Scientist: The target is a DUF2470 domain-containing protein from an Acidobacteriota bacterium.

Target sequence: MTDFEDRIRRMAREAMVELGRDGVEIADVVEPPGADYCVISFTDENVRPIEIPKPLGAGESQELDEIRRALQYRFGT

Starting minibinder sequence: SLSKYYILVVPQKDGTYVIWLFDRRTREFIALAELPGKVDVPEELLTGEDEKGNTISRKFKTREEAEKVAEIVKKALQ

Colleague: The complexes are computed models, and every binding outcome is a prediction drawn from them rather than a measurement.

Scientist: What does K13Y do in the binder?

Colleague: Predicted binding is much weaker than for the starting design, our reference. In this loop, lysine forms a salt bridge with target E25. Tyrosine keeps the backbone hydrogen bond to target T43 and rests against that residue, but this apparently cannot replace the charge pair.

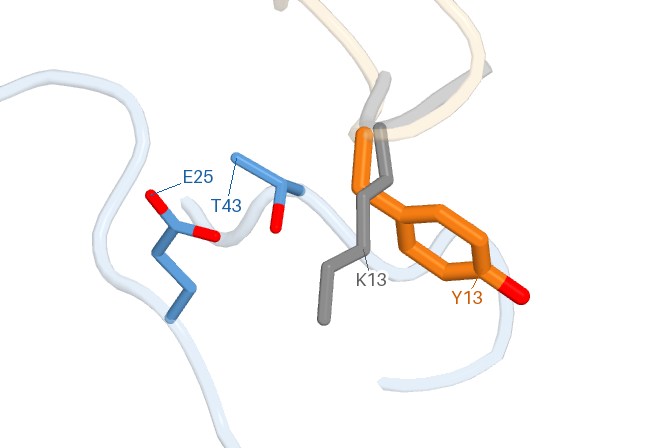
Binder K13Y near target E25 and T43, with the old side chain gray, the new one orange and target residues blue. Each close-up shows one of several predicted models, with close polar atoms joined by dashes; only those that persist from model to model count as bonds in the text.

Scientist: What about V10D with R27M?

Colleague: The pair is expected to hurt badly. In the reference, binder V10 on the first strand touches target S41, while R27 on the third pairs with target D36 and E51. The variant has no reliable placement, but adding an acid and removing a base plausibly suits this acidic surface poorly.

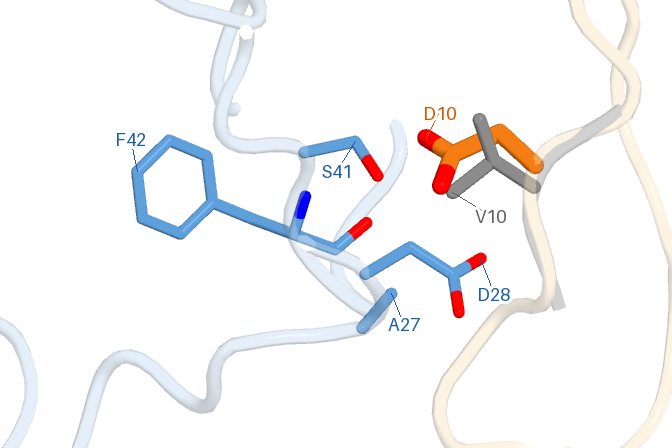
V10D overlaid on the reference pose, with target A27, D28, S41 and F42.

Scientist: And K59Y?

Colleague: It is computed to be strongly unfavorable. This binder loop lysine lies against target E45 and forms a salt bridge with it. The model cannot settle where the variant sits, though a neutral tyrosine could not supply that charge pairing.

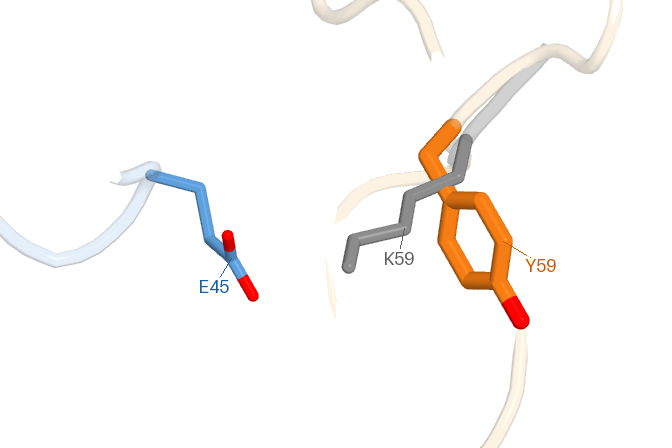
K59Y overlaid on the reference pose, with target E45.

Scientist: How does K13I fare?

Colleague: It is predicted to weaken binding. Like tyrosine, isoleucine preserves the backbone bond to target T43 and gives up the salt bridge to E25. The shared loss suggests that the lysine's charge matters in this design.

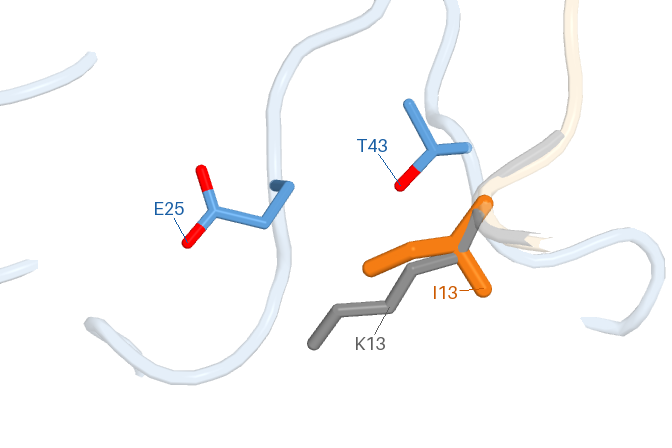
K13I beside target E25 and T43.

Scientist: What happens with R27Q?

Colleague: Predicted binding is weaker. The binder's arginine pairs with target D36 and E51 and leans on Y37, whereas glutamine only grazes Y37 and E51. It probably lacks both the reach and the charge for this acidic patch.

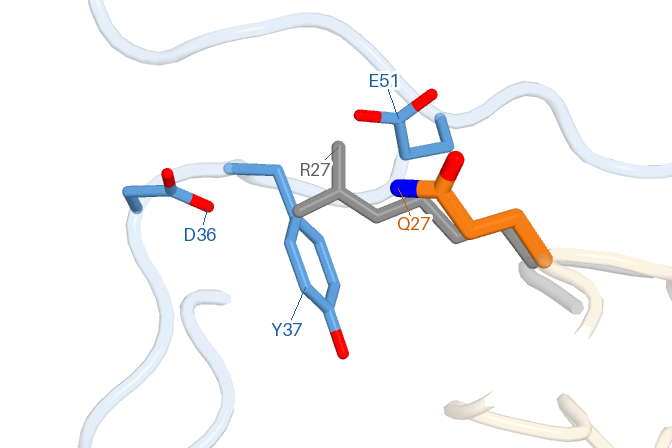
R27Q beside target D36, Y37 and E51.

Scientist: Suppose Y6V comes with W20Y.

Colleague: That is predicted to be very harmful, and the binder docks differently. Originally, its first-strand Y6 covers target V30 and P32, and its second-strand W20 covers target R48 and P49. Now V6 just brushes target D28, S41 and P49, while Y20 meets target P32 and P33. The larger rings may help hold the original orientation, but their roles cannot be separated here.

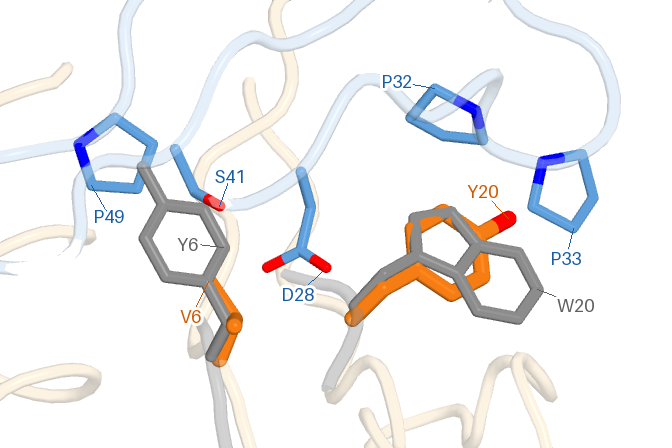
Y6V and W20Y, with the old binder overlaid on the new pose, near target D28, P32, P33, S41 and P49.

Scientist: What of Q12E plus F29M?

Colleague: Together they are expected to hurt greatly. Binder Q12, on the first strand, touches target T43 and E45 and hydrogen bonds to the E45 backbone. Binder F29, on the third, lies across target V39 and the stretch from R48 to E51. No dependable complex emerges for the variant, so repulsion from E45 and loss of the ring are only possible causes.

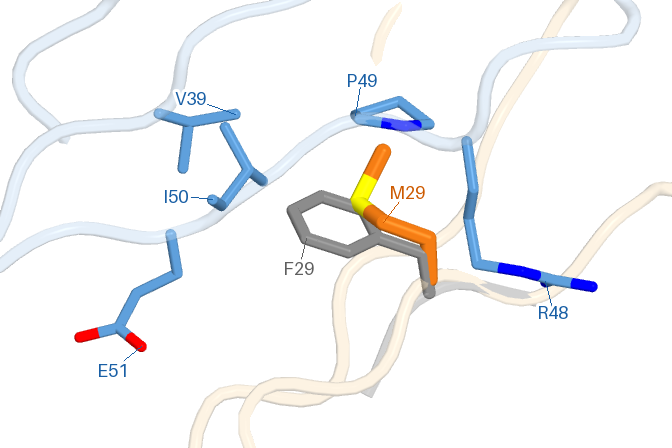
F29M overlaid on the reference pose, with target V39, R48, P49, I50 and E51.

Scientist: And L8M with K59R?

Colleague: This variant is computed to be unfavorable. On the binder's first strand, methionine touches target V39 as leucine does, and in the loop, arginine retains the salt bridge to target E45. The contacts don't explain the decline.

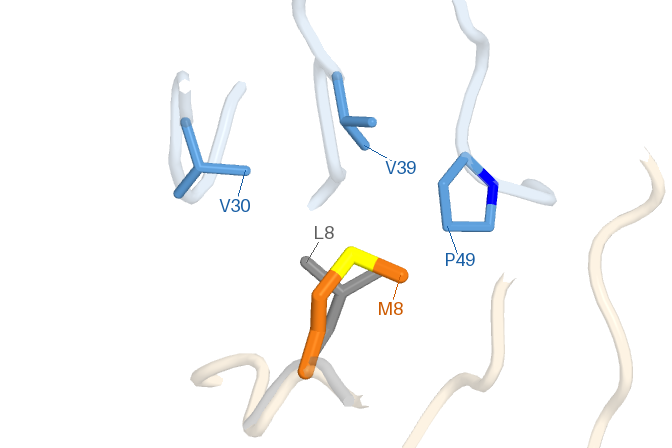
L8M beside target V30, V39 and P49.

Scientist: How about Q12L with R24F?

Colleague: Predicted binding is stronger, and this becomes the reference. Leucine stays against target T43 and E45 without glutamine's hydrogen bond. At binder loop position 24, hydrogen bonds to target Y37 and the P33 backbone give way to a ring resting on P32 and Y37. Binder L8 also reaches target P49. Nonpolar packing may suit the proline and tyrosine surface, though neither substitution can be credited alone.

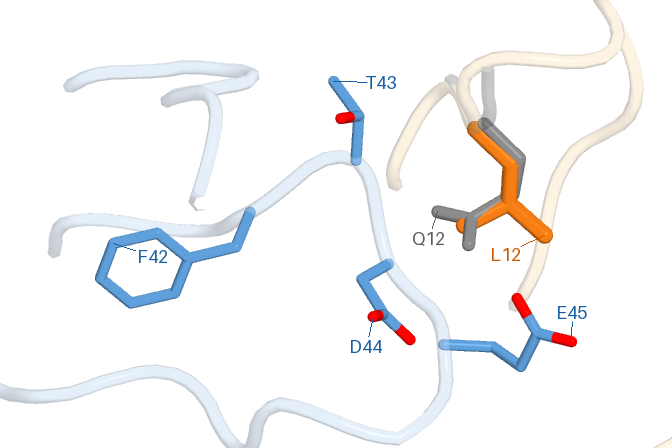
Q12L beside target F42, T43, D44 and E45.

Scientist: On that background, what do Y6E and A33P do?

Colleague: They are predicted to strengthen binding, and both carry forward. The contacts offer no clear reason. Binder Y6 covers target V30, P32 and P33, whereas glutamate merely skims target Y37. Binder loop position 33 has no lasting target contact before or after. The binder's L8, F24 and R27 also lose their packing against target V39, P32 and Y37, respectively.

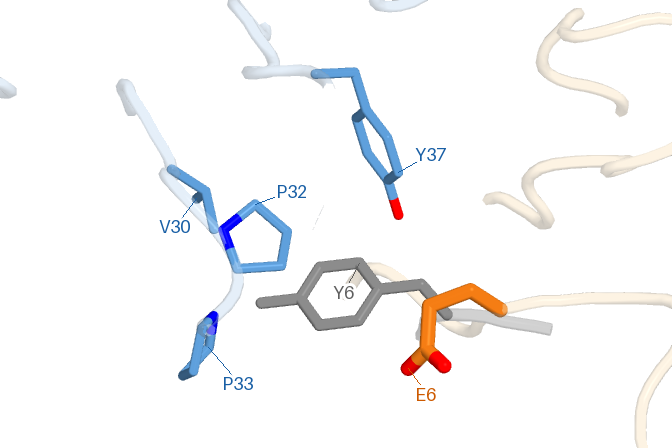
Y6E beside target V30, P32, P33 and Y37.

Scientist: What about E34Q together with K59R?

Colleague: Predicted binding is far weaker. Binder E34, in a loop, forms a salt bridge with target R48, and glutamine holds no steady contact. Binder R59 still pairs with target E45, and F29 gains packing against target R48 and I50. The lost bridge is a plausible cause, but K59R also appears in the earlier variant with L8M and may share the blame.

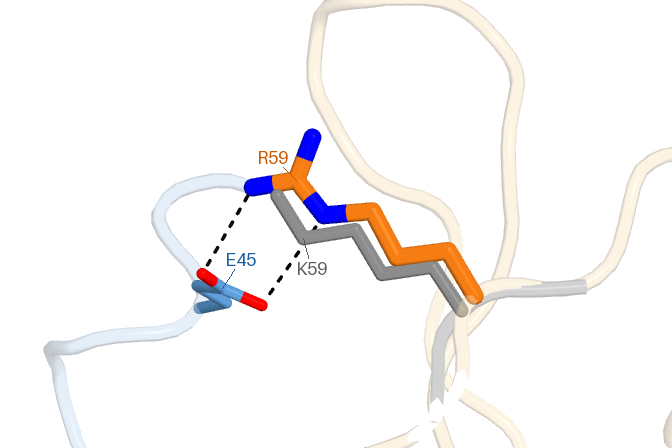
K59R beside target E45.

Scientist: And L12M with K13Q?

Colleague: The combination is computed to be highly unfavorable, and its placement is uncertain. In the reference, binder L12 lies against target T43 and E45. Binder K13 now shows only its backbone bond to T43, so a broken salt bridge to target E25 cannot be assumed. Losing positive charge near an acidic surface might still matter.

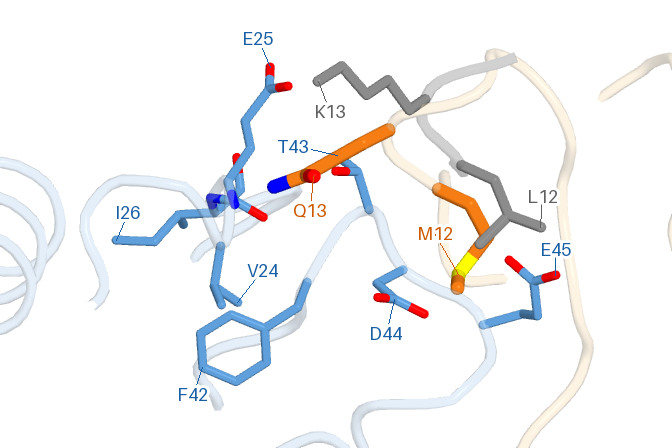
L12M and K13Q overlaid on the reference pose, with target V24 to I26 and F42 to E45.

Scientist: What comes of P11R and F29I?

Colleague: They are predicted to weaken binding sharply. Binder P11, on the first strand, sits against target A27 and D28, while F29 spans target V39, P49 and E51. The new contacts cannot be modeled with confidence. Proline's rigidity or phenylalanine's flat face may be what is missed.

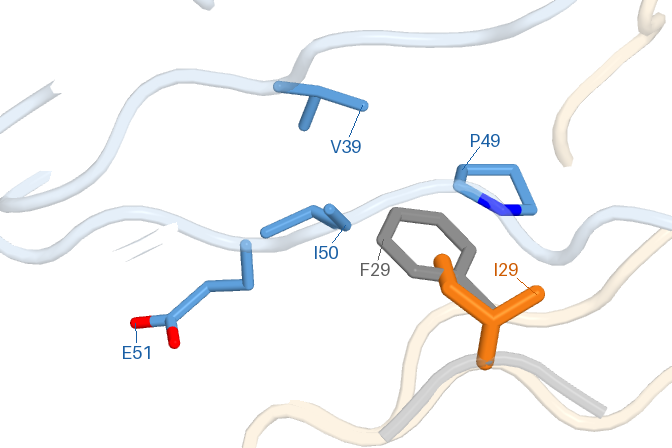
F29I overlaid on the reference pose, with target V39, P49, I50 and E51.

Scientist: Take L12R with K59G.

Colleague: That is expected to hurt considerably. Arginine keeps leucine's contact with target E45 but loses T43, and glycine gives up lysine's packing and salt bridge with E45. The new arginine forms no replacement bridge, which suggests that a positive charge must be well positioned here.

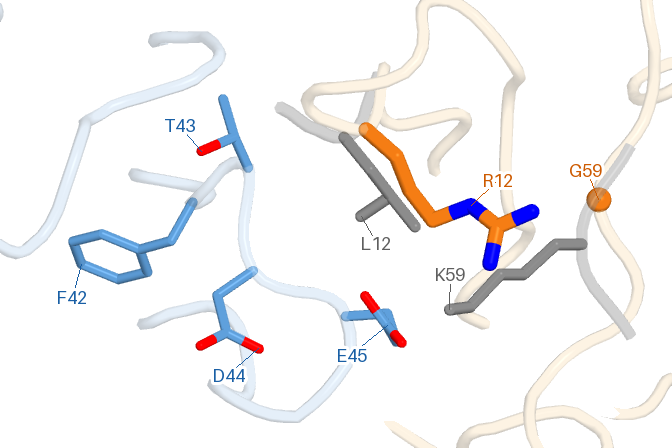
L12R and K59G beside target F42, T43, D44 and E45.

Scientist: What does L8F do?

Colleague: It is predicted to be helpful, and the variant becomes the reference. Leucine at this stage touches only target P49, while phenylalanine lies across V30, P32 and V39. Binder F29 also gains contact with target I50. The broader ring probably covers this nonpolar patch better, including surface once occupied by binder Y6.

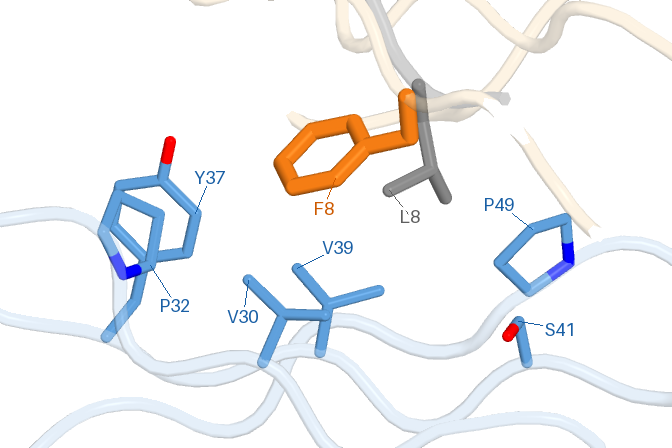
L8F among target V30, P32, Y37, V39, S41 and P49.

Scientist: And L12Y with I30E?

Colleague: Predicted binding is weaker. Tyrosine meets target T43 and E45 as leucine does, but binder K59 loses its packing against E45. Binder position 30, on the third strand, only grazes target R48 with either side chain. The bulky ring may disturb the lysine, although the added acid could also contribute.

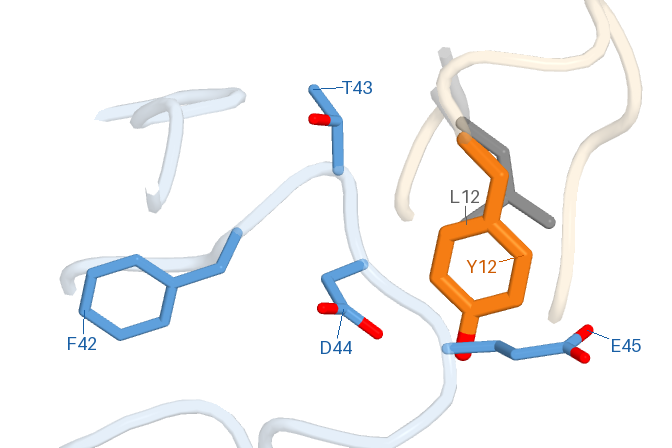
L12Y beside target F42, T43, D44 and E45.

Scientist: How does F8W compare?

Colleague: It is expected to hurt. Tryptophan covers the same target V30, P32 and V39. Binder E6 gains a hydrogen bond to target Y37 and R27 gains packing against target E51, but R63, in the binder's helix, loses its salt bridge to target D28. The larger ring may shift the fit at a net cost.

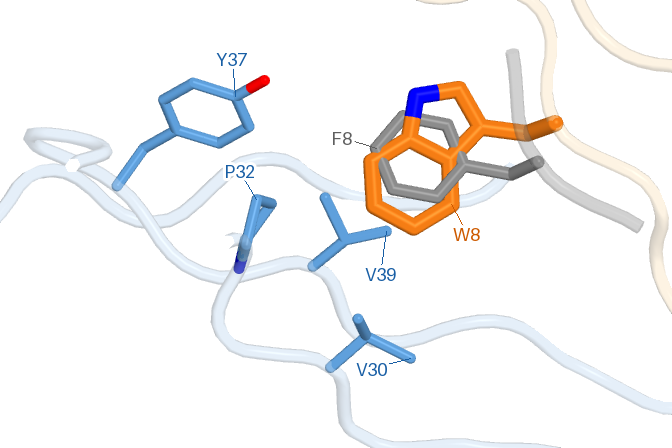
F8W beside target V30, P32, Y37 and V39.

Scientist: What about F29Y with K59R?

Colleague: The pair is predicted to be severely harmful. In the reference, binder F29 nestles among target V39, P49, I50 and E51, and K59 pairs with target E45. The variant yields no trustworthy arrangement. An added hydroxyl may fit poorly there, but the arginine could also be responsible.

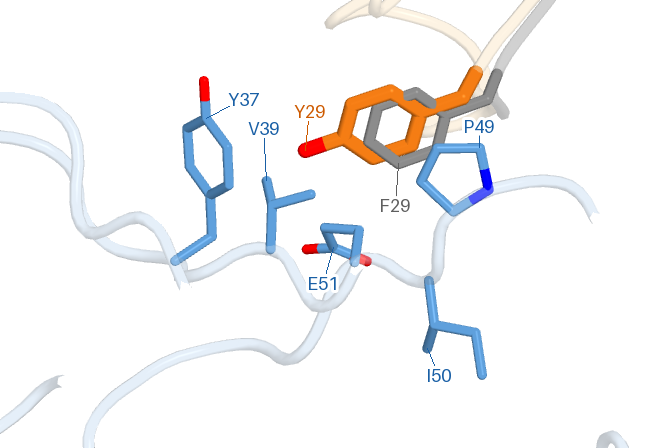
F29Y overlaid on the reference pose, with target Y37, V39, P49, I50 and E51.

Scientist: Which design is best overall?

Colleague: The one carrying Y6E, L8F, Q12L, R24F and A33P, whose predicted binding is much stronger than the starting design's.

Final sequence: SLSKYEIFVVPLKDGTYVIWLFDFRTREFIALPELPGKVDVPEELLTGEDEKGNTISRKFKTREEAEKVAEIVKKALQ

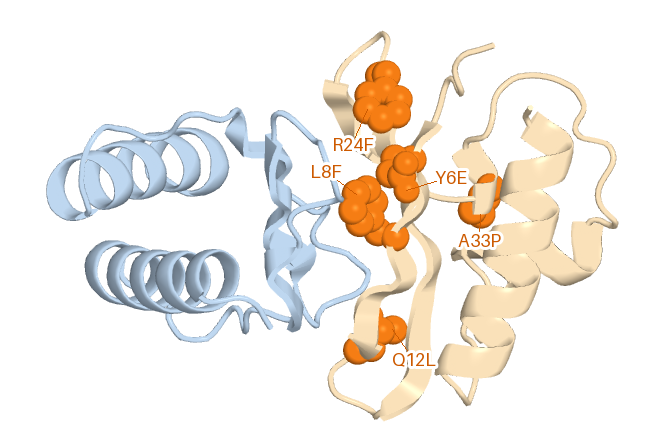
The whole final complex, with the target pale blue, the binder pale orange and side chains that differ from the start as orange spheres.

Scientist: So what does this target want from a binder?

Colleague: The predictions favor a nonpolar face bordered by matching charges. At binder position 8, phenylalanine suits target V30, P32 and V39 better than leucine or tryptophan. Binder F29 covers target V39 and P49 to E51, with a backbone hydrogen bond to R48. Binder W20 lies on target R48 and P49, and F22 and F24 meet target Y37. The binder's smaller V10, P11 and L12 rest on target S41, A27 and D28, and T43 and E45, respectively. L12 and F24 are supported only as a pair, as are the binder's E6 and P33.

Around that face, the models favor lysine at binder positions 13 and 59, the latter facing target E45, and arginine at 27 facing target D36 and E51. Salt bridges from binder E34 to target R48 and from binder R63 to target D28 also look worth keeping, on less direct evidence.

The predictions argue against neutralizing those charges or enlarging position 8 to tryptophan. Replacing binder F29 or introducing K59R also looks risky, though each is seen only alongside other substitutions.